Designing a helical minibinder for an antirestriction protein

How does a small protein grip a surface where negative charges sit right beside greasy side chains? Our target, an antirestriction protein, offers aspartates and glutamates mixed with leucines, aromatic rings and a few basic residues. Covering the oily parts is generally favorable, but stripping water from a charge is costly unless a partner takes its place.

Target sequence: MDSQVIIDQLNREVKDKTLLIRLHNLQNGTDIWIDGLCWRLYDFDLVDYFKEEFGIEIDLPLSFDVLKSDNDFINEVCFGKVFKQQVYDDVNGLLVNYSEDAIREGLDLGVSAENFAEAYKGHYANFISFATGIFDELERPELPERYRDWIDYEKYAECLEQQYYFANGHVFDATYL

Starting binder, 65 residues: MLSEEERKELRRELKREVRKIFRDIAKEFSKELKGASNKERGKILLEFIIIAEVFKEIYNEIKKM

The two are predicted to dock like this:
């Protein structure tokens, strides 16, 4: 049986999977679609996999991209970009603890999923609200009571602005940008 | 004592069985993902990734046989 006929059959069978990965041959343009959940097992053994399971020889090199996923937000943040399986995993992990808006802002700034917990400081009505919270936690307790009514929170916030990024209510530590 | 050809065929058969088992596991996780909120999805996927790592280690041991 012709290898292309087998590939066409496989592509029809896999098209509705939760995570669809495209293997694209960079020299001959052949596309093979695979289940992105299952391929985690044999991604390093792909040539042997196709030979052993389907009796076909696949040519290298291959480009690996997510064609689509089951999550509209993840598809949105990856639209028009190289969409790797690691991004699917990273964003699903971030969604456990962070809002879509926070994740979108952080990814746009280049914050890695690994650093997101340290980078993201929360959502605030304005930067002064954030800065006030930091001062009251770290600095205010060290002041004698008679000086606490003299605190210039606006000036303190101005001093902090270089250390943080603030946009749309979200605060990120600039160290991780 | 198995010959080289018998070992090669055993490895192929064991790899095929591991892939089959893992495919069934992936089907169950796909069902769970469909019904899950964003918070649940991350946890479900993390559990799947851990299981996949275990299966990948088994798969690699089979290759070394």
């Amino acid at each position: 049986m012709d290898s292309q006929v087998i590939i066409d059959q496989l592509n029809r069978e896999v098209k509705d999977k939760t995570l669809l990965i495209r293997l694209h041959n960079l020299q001959n343009g052949t596309d093979i679609w695979i289940d992105g959940l299952c391929w985690r097992l044999y991604d390093f053994d792909l040539v042997d996999y196709f030979k052993e399971e389907f009796g076909i020889e696949i040519d290298l090199p291959l480009s690996f991209d997510v064609l689509k996923s089951d999550n509209d937000f993840i598809n949105e943040v990856c639209f028009g970009k190289v969409f790797k399986q690691q991004v699917y995993d990273d964003v699903n992990g971030l969604l456990v603890n962070y809002s879509e808006d926070a994740i979108r802002e952080g990814l746009d700034l280049g914050v890695s999923a690994e650093n997101f917990a340290e980078a993201y400081k929360g959502h605030y009505a304005n930067f002064i609200s954030f800065a006030t919270g930091i001062f009251d936690e770290l600095e205010r307790p060290e002041l004698p009571e008679r000086y606490r009514d003299w605190i210039d929170y606006e000036k303190y916030a101005e001093c902090l602005e270089q250390q943080y990024y603030f946009a749309n209510g979200h605060v990120f530590d600039a160290t991780y940008l | 004592m198995l010959s080289e050809e018998e070992r090669k065929e055993l490895r192929r058969e064991l790899k095929r069985e591991v892939r089959k088992i893992f495919r069934d596991i992936a089907k169950e996780f796909s069902k769970e993902l469909k019904g899950a909120s964003n918070k649940e999805r991350g946890k479900i996927l993390l559990e799947f990734i851990i299981i996949a790592e275990v299966f990948k280690e088994i798969y690699n041991e089979i290759k070394k046989m």

The binder lays two helices across this site. Each trial mutates the parent sequence, meaning the best design so far, and is compared with it. Mutations are always in the binder. All structures and binding effects here are computed, not measured.

Trial 1. Q: What does A26G do in the first helix? A: The parent's A26 only grazes target L37 and C38. The mutation is expected to hurt, so alanine stays. Glycine still brushes L37, but binder K56 loses a hydrogen bond and K63 a salt bridge. Glycine's flexibility may make the helix a less steady support.

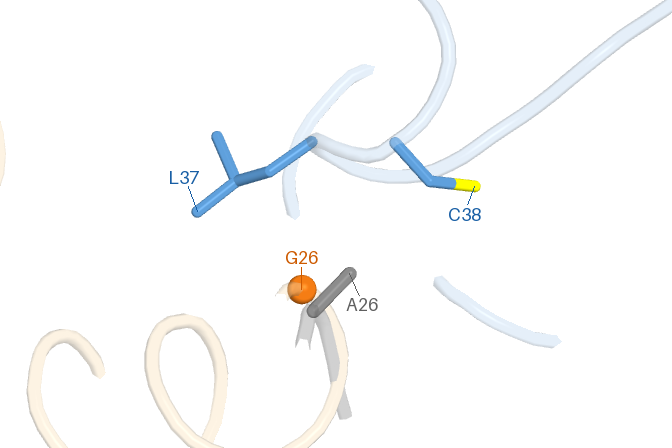
A26G near target L37 and C38, with the old side chain in gray, the new one in orange and target residues in blue. Only one of the repeated predictions is pictured each time, with dashes for its possible hydrogen bonds; the text goes by what most predictions agree on, which may be fewer bonds.

Trial 2. Q: How does the charge reversal K27D fare? A: K27, in the first helix, has no lasting contact with the target. The mutant is predicted to bind more tightly and becomes the parent sequence. D27 forms a salt bridge with target K17, which probably outweighs repulsion from the nearby target D35.

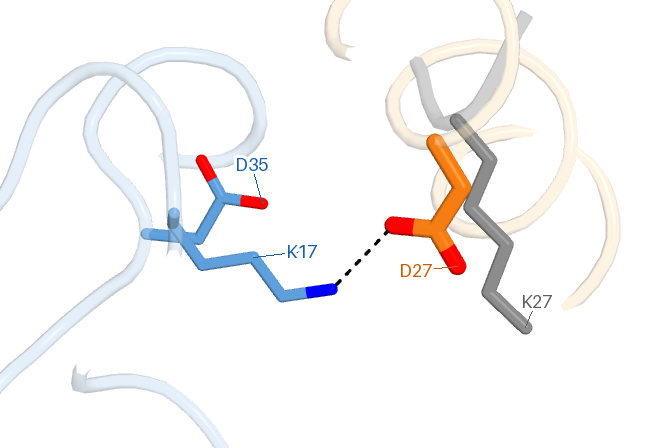
K27D with target K17 and D35.

Trial 3. Q: What happens with L45M, in the second helix? A: L45 rests against target Y88 and N92. This swap is expected to help and is carried forward. Methionine keeps those neighbors and also reaches target L37, though binder I49 loses touch with target R40. The longer, more flexible side chain seems to span this patch better.

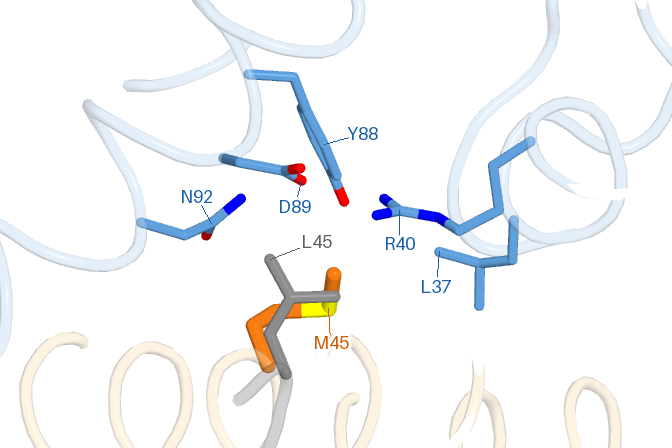
L45M among target L37, R40, Y88, D89 and N92.

Trial 4. Q: What is the effect of A52P? A: A52 sits in the second helix, against target R40. Predicted binding is far weaker, and the mutation is dropped. Proline meets target L41 instead, while contacts rearrange along the binder's first helix. Lacking a backbone amide hydrogen, proline probably distorts its own helix and shifts the whole fit.

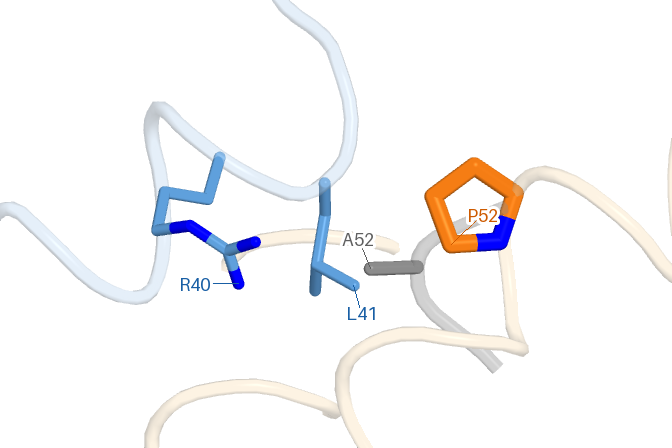
A52P beside target R40 and L41.

Trial 5. Q: How do V18D and L33M fare together? A: Both lie in the first helix, where V18 skims target L41 and L33 leans on target T18. The pair is expected to hurt and is set aside. M33 adds contact with target L37, D18 still only skims L41, and binder K15 loses its salt bridge to target D45. A charge beside leucine could be the cost, but neither mutation is tested alone.

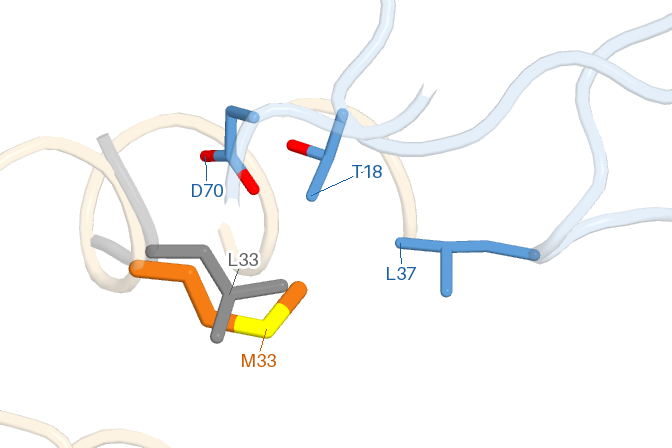
L33M with target T18, L37 and D70.

Trial 6. Q: What about A52S? A: Here again, the parent's alanine lies against target R40. Predicted binding is essentially unchanged, and A52 stays. Serine makes the same contact, suggesting that a small side chain can be polar here, provided the backbone remains helical.

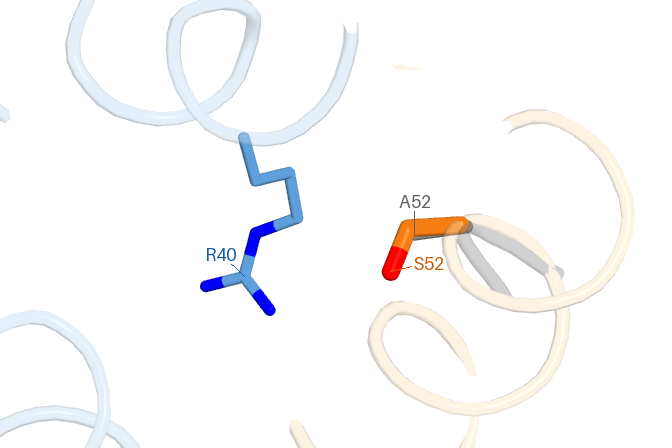
A52S next to target R40.

Trial 7. Q: What does K56P do to the second helix? A: In this parent, K56 lies against target F44. The mutant is predicted to bind much more weakly and is discarded. P56 makes no stable target contact, and binder F22 and Y59 lose their hold on target C38 and L41, respectively. Helix distortion probably compounds the loss of the lysine.

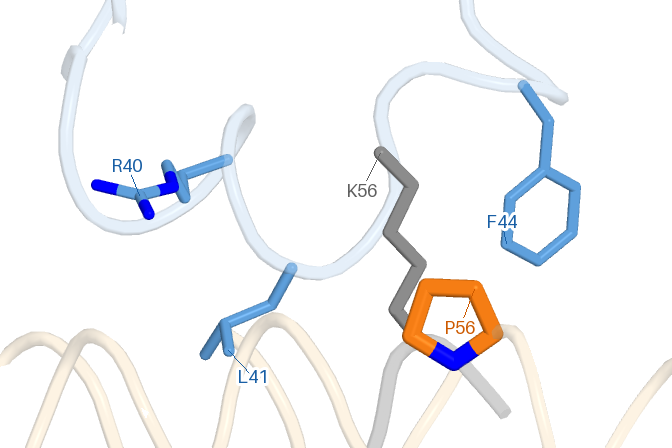
K56P near target R40, L41 and F44.

Trial 8. Q: What comes of combining D27L and R41Q? A: Binder D27 pairs with target K17, while R41, in the second helix, pairs with target D70 and touches N71 and N92. Together the mutations are expected to hurt, and neither is kept. L27 hardly reaches K17, and Q41 retains only N71. Losing the salt bridges is a plausible cause, though the blame cannot be divided.

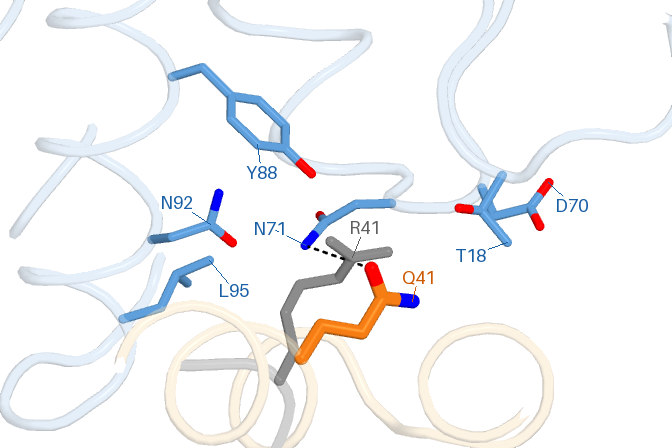
R41Q among target T18, D70, N71, Y88, N92 and L95.

Trial 9. Q: How does R19E play out in the first helix? A: R19 forms salt bridges with target E52 and E53 and lies against Y42 and Y49. The prediction is weaker binding, so arginine remains. Glutamate keeps the tyrosine contacts and hydrogen-bonds to Y42, but it puts a negative charge near E53. Trading attraction for repulsion likely explains the result.

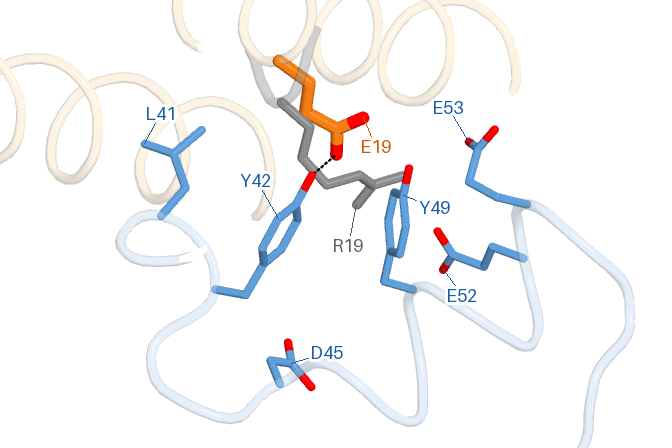
R19E with target L41, Y42, D45, Y49, E52 and E53.

Trial 10. Q: What follows from F48L? A: F48, in the second helix, covers target L37 and R40. Leucine is expected to hurt and is not adopted. It holds on to L37 but loses R40. A flat aromatic ring probably offers arginine a better surface than a smaller, branched side chain can.

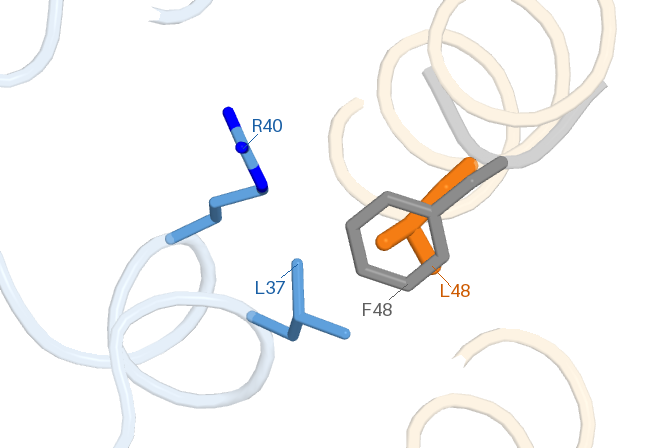
F48L beside target L37 and R40.

Trial 11. Q: And R19H? A: The parent's R19 joins the target's tyrosines, Y42 and Y49, to its glutamates, E52 and E53. The histidine variant is predicted to bind more weakly and is left behind. H19 touches the tyrosines but forms no salt bridge, and binder K15 loses its bridges too. Shorter and mostly neutral, histidine apparently cannot stand in for arginine's positive charge.

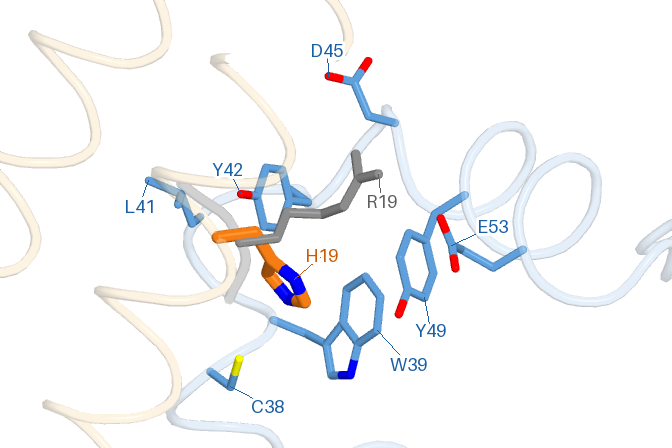
R19H with target C38, W39, L41, Y42, D45, Y49 and E53.

Trial 12. Q: What does R16A change? A: R16, in the first helix, hydrogen-bonds to the backbone of target E52. The mutation is expected to make little difference, and the parent stands. Alanine gives up that bond and just brushes target E53. Water may replace the bond at little cost.

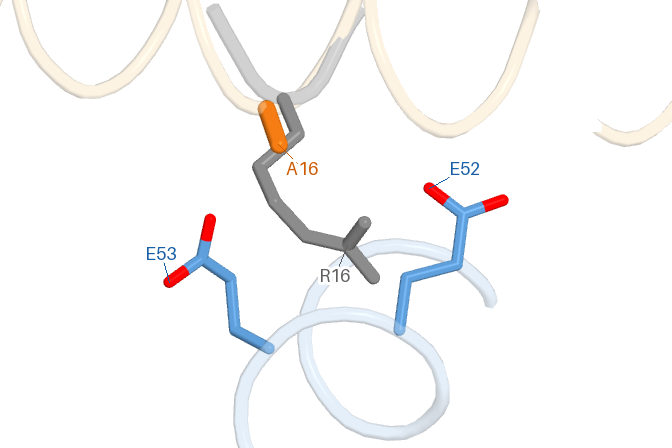
R16A near target E52 and E53.

Trial 13. Q: How does the pair S37G and N60K fare? A: S37 is in the connecting loop and N60 in the second helix, and neither consistently touches the target in this parent. The double mutant is predicted to bind more tightly and becomes the new parent sequence. K60 lies against target F44, G37 makes no steady contact, and binder Y59 gains target Y42. Lysine's long hydrocarbon stem may suit the ring, or glycine may ease the turn; the trial cannot separate them.

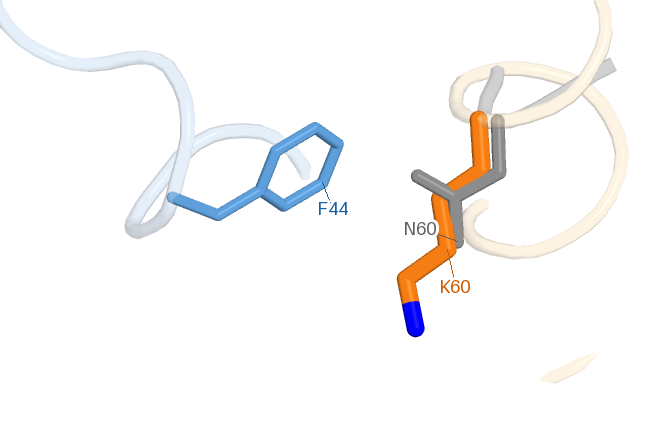
N60K beside target F44.

Trial 14. Q: What is the effect of R41Y? A: R41 forms a salt bridge with target D70, hydrogen-bonds to Y88 and N92, and touches N71. Predicted binding stays about level, and arginine is retained. Tyrosine hydrogen-bonds to D70 and rests against both D70 and N71. A large side chain that can donate a hydrogen bond may be enough here, even without a charge.

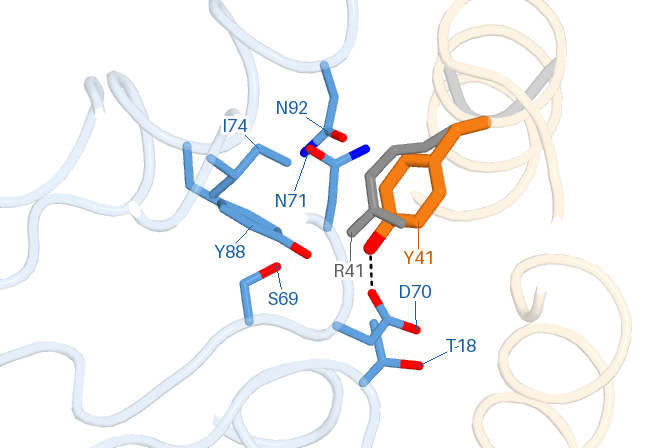
R41Y among target T18, S69, D70, N71, I74, Y88 and N92.

Trial 15. Q: What happens when K15R accompanies F48L? A: K15, in the first helix, bridges target D45 and E52, while F48 covers target L37 and R40. The combination is expected to hurt and is not kept. R15 pairs only with E52, L48 loses R40, and binder Y59 lets go of target D45. Since F48L was unfavorable alone in an earlier parent, K15R need not be at fault.

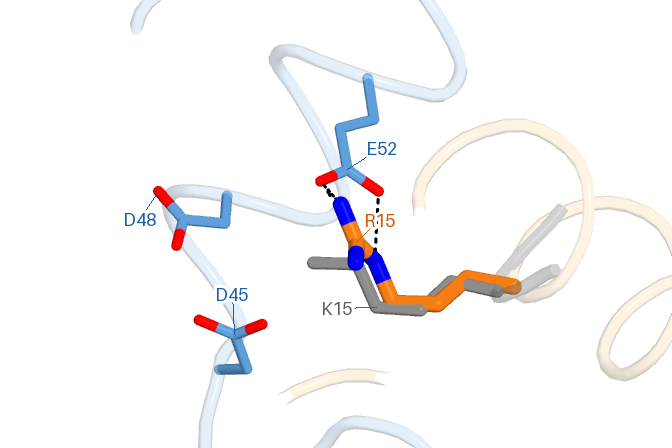
K15R with target D45, D48 and E52.

Trial 16. Q: What do R19Y and F22I do together? A: R19 engages target Y42, Y49, E52 and E53, and F22, a helical turn away, sits on target C38 and L41. This design is predicted to bind far more weakly, so the parent holds. Y19 touches target F44 and Y49 without salt bridges, binder K15 loses its bridges, and I22 keeps the old contacts while adding Y42. The missing positive charge fits the other results at position 19, although F22I may contribute.

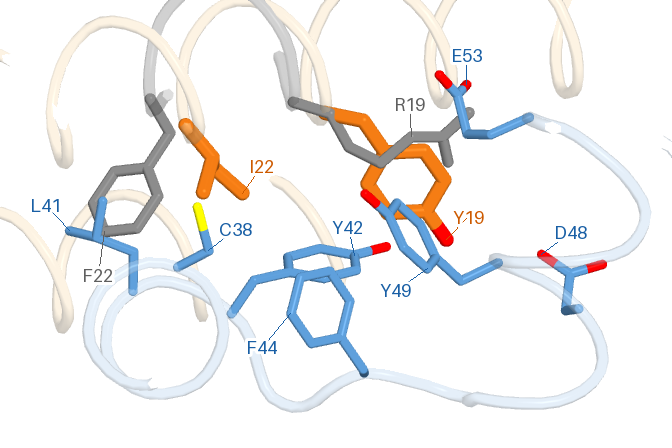
R19Y and F22I with target C38, L41, Y42, F44, D48, Y49 and E53.

Trial 17. Q: How does R23K compare? A: R23, in the first helix, rests on target C38. No real change in binding is predicted, and R23 stays. Lysine preserves the contact, although its charge sits near target K17. Either long side chain seems able to cover C38.

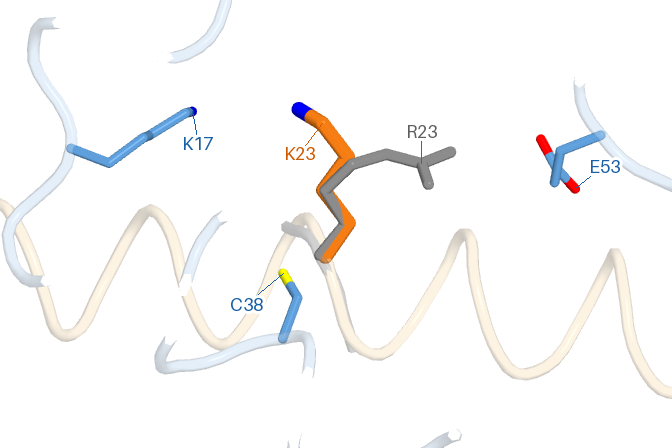
R23K near target K17, C38 and E53.

Trial 18. Q: What comes of I50A with Y59M, both in the second helix? A: I50 has no regular target contact, whereas Y59 touches target L41, Y42, F44 and D45 and hydrogen-bonds to D45. The pair is expected to hurt and is dropped. A50 still makes no steady contact, M59 keeps only L41, and binder K56 loses its polar links to target R40 and D43. Losing tyrosine's ring and hydroxyl is the likelier cause, but I50A could also loosen the binder's own packing.

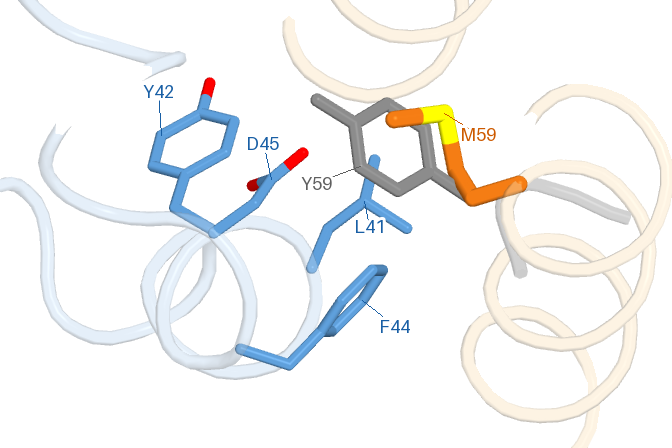
Y59M with target L41, Y42, F44 and D45.

The best design overall comes from trial 13 and carries K27D, S37G, L45M and N60K. It is predicted to bind far more tightly than the starting binder, and its modelled interface is a confident one.

Final sequence: MLSEEERKELRRELKREVRKIFRDIADEFSKELKGAGNKERGKIMLEFIIIAEVFKEIYKEIKKM

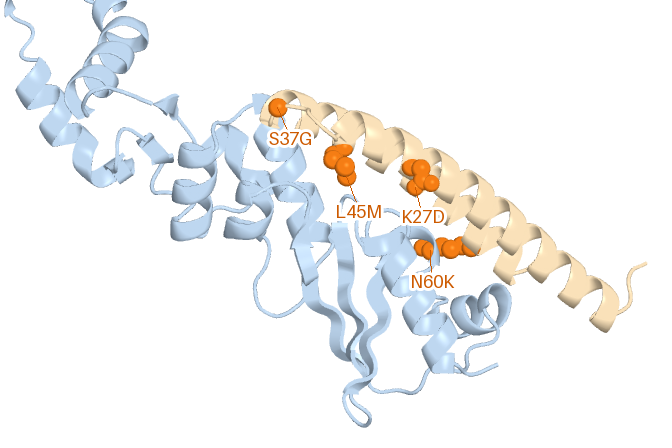
The final complex, with the target in pale blue, the binder in pale orange and side chains that differ from the start as orange spheres.

So what does this target want? The predictions favor charges matched to their local partners. The clearest cases are binder R19, facing target E52 and E53, and binder D27, facing target K17. In the final model, binder K15, K56 and K63 also pair with the target's acidic residues. At position 41, arginine and tyrosine serve about equally well against target D70.

Between these polar anchors, the predictions favor broad nonpolar contact: methionine at 45 to reach across target L37, Y88 and N92, and an aromatic ring at 48 over target L37 and R40. Binder F22 on target C38 and L41, Y59 near target L41 through D45, and K60 on target F44 extend the interface, though they were changed only in pairs, as was the loop position that now holds glycine. Position 52 accepts alanine or serine, 23 accepts arginine or lysine, and R16 appears dispensable.

The changes to avoid, according to these predictions, are proline at 52 or 56, glycine at 26, leucine in place of F48, and giving up the positive charge at 19.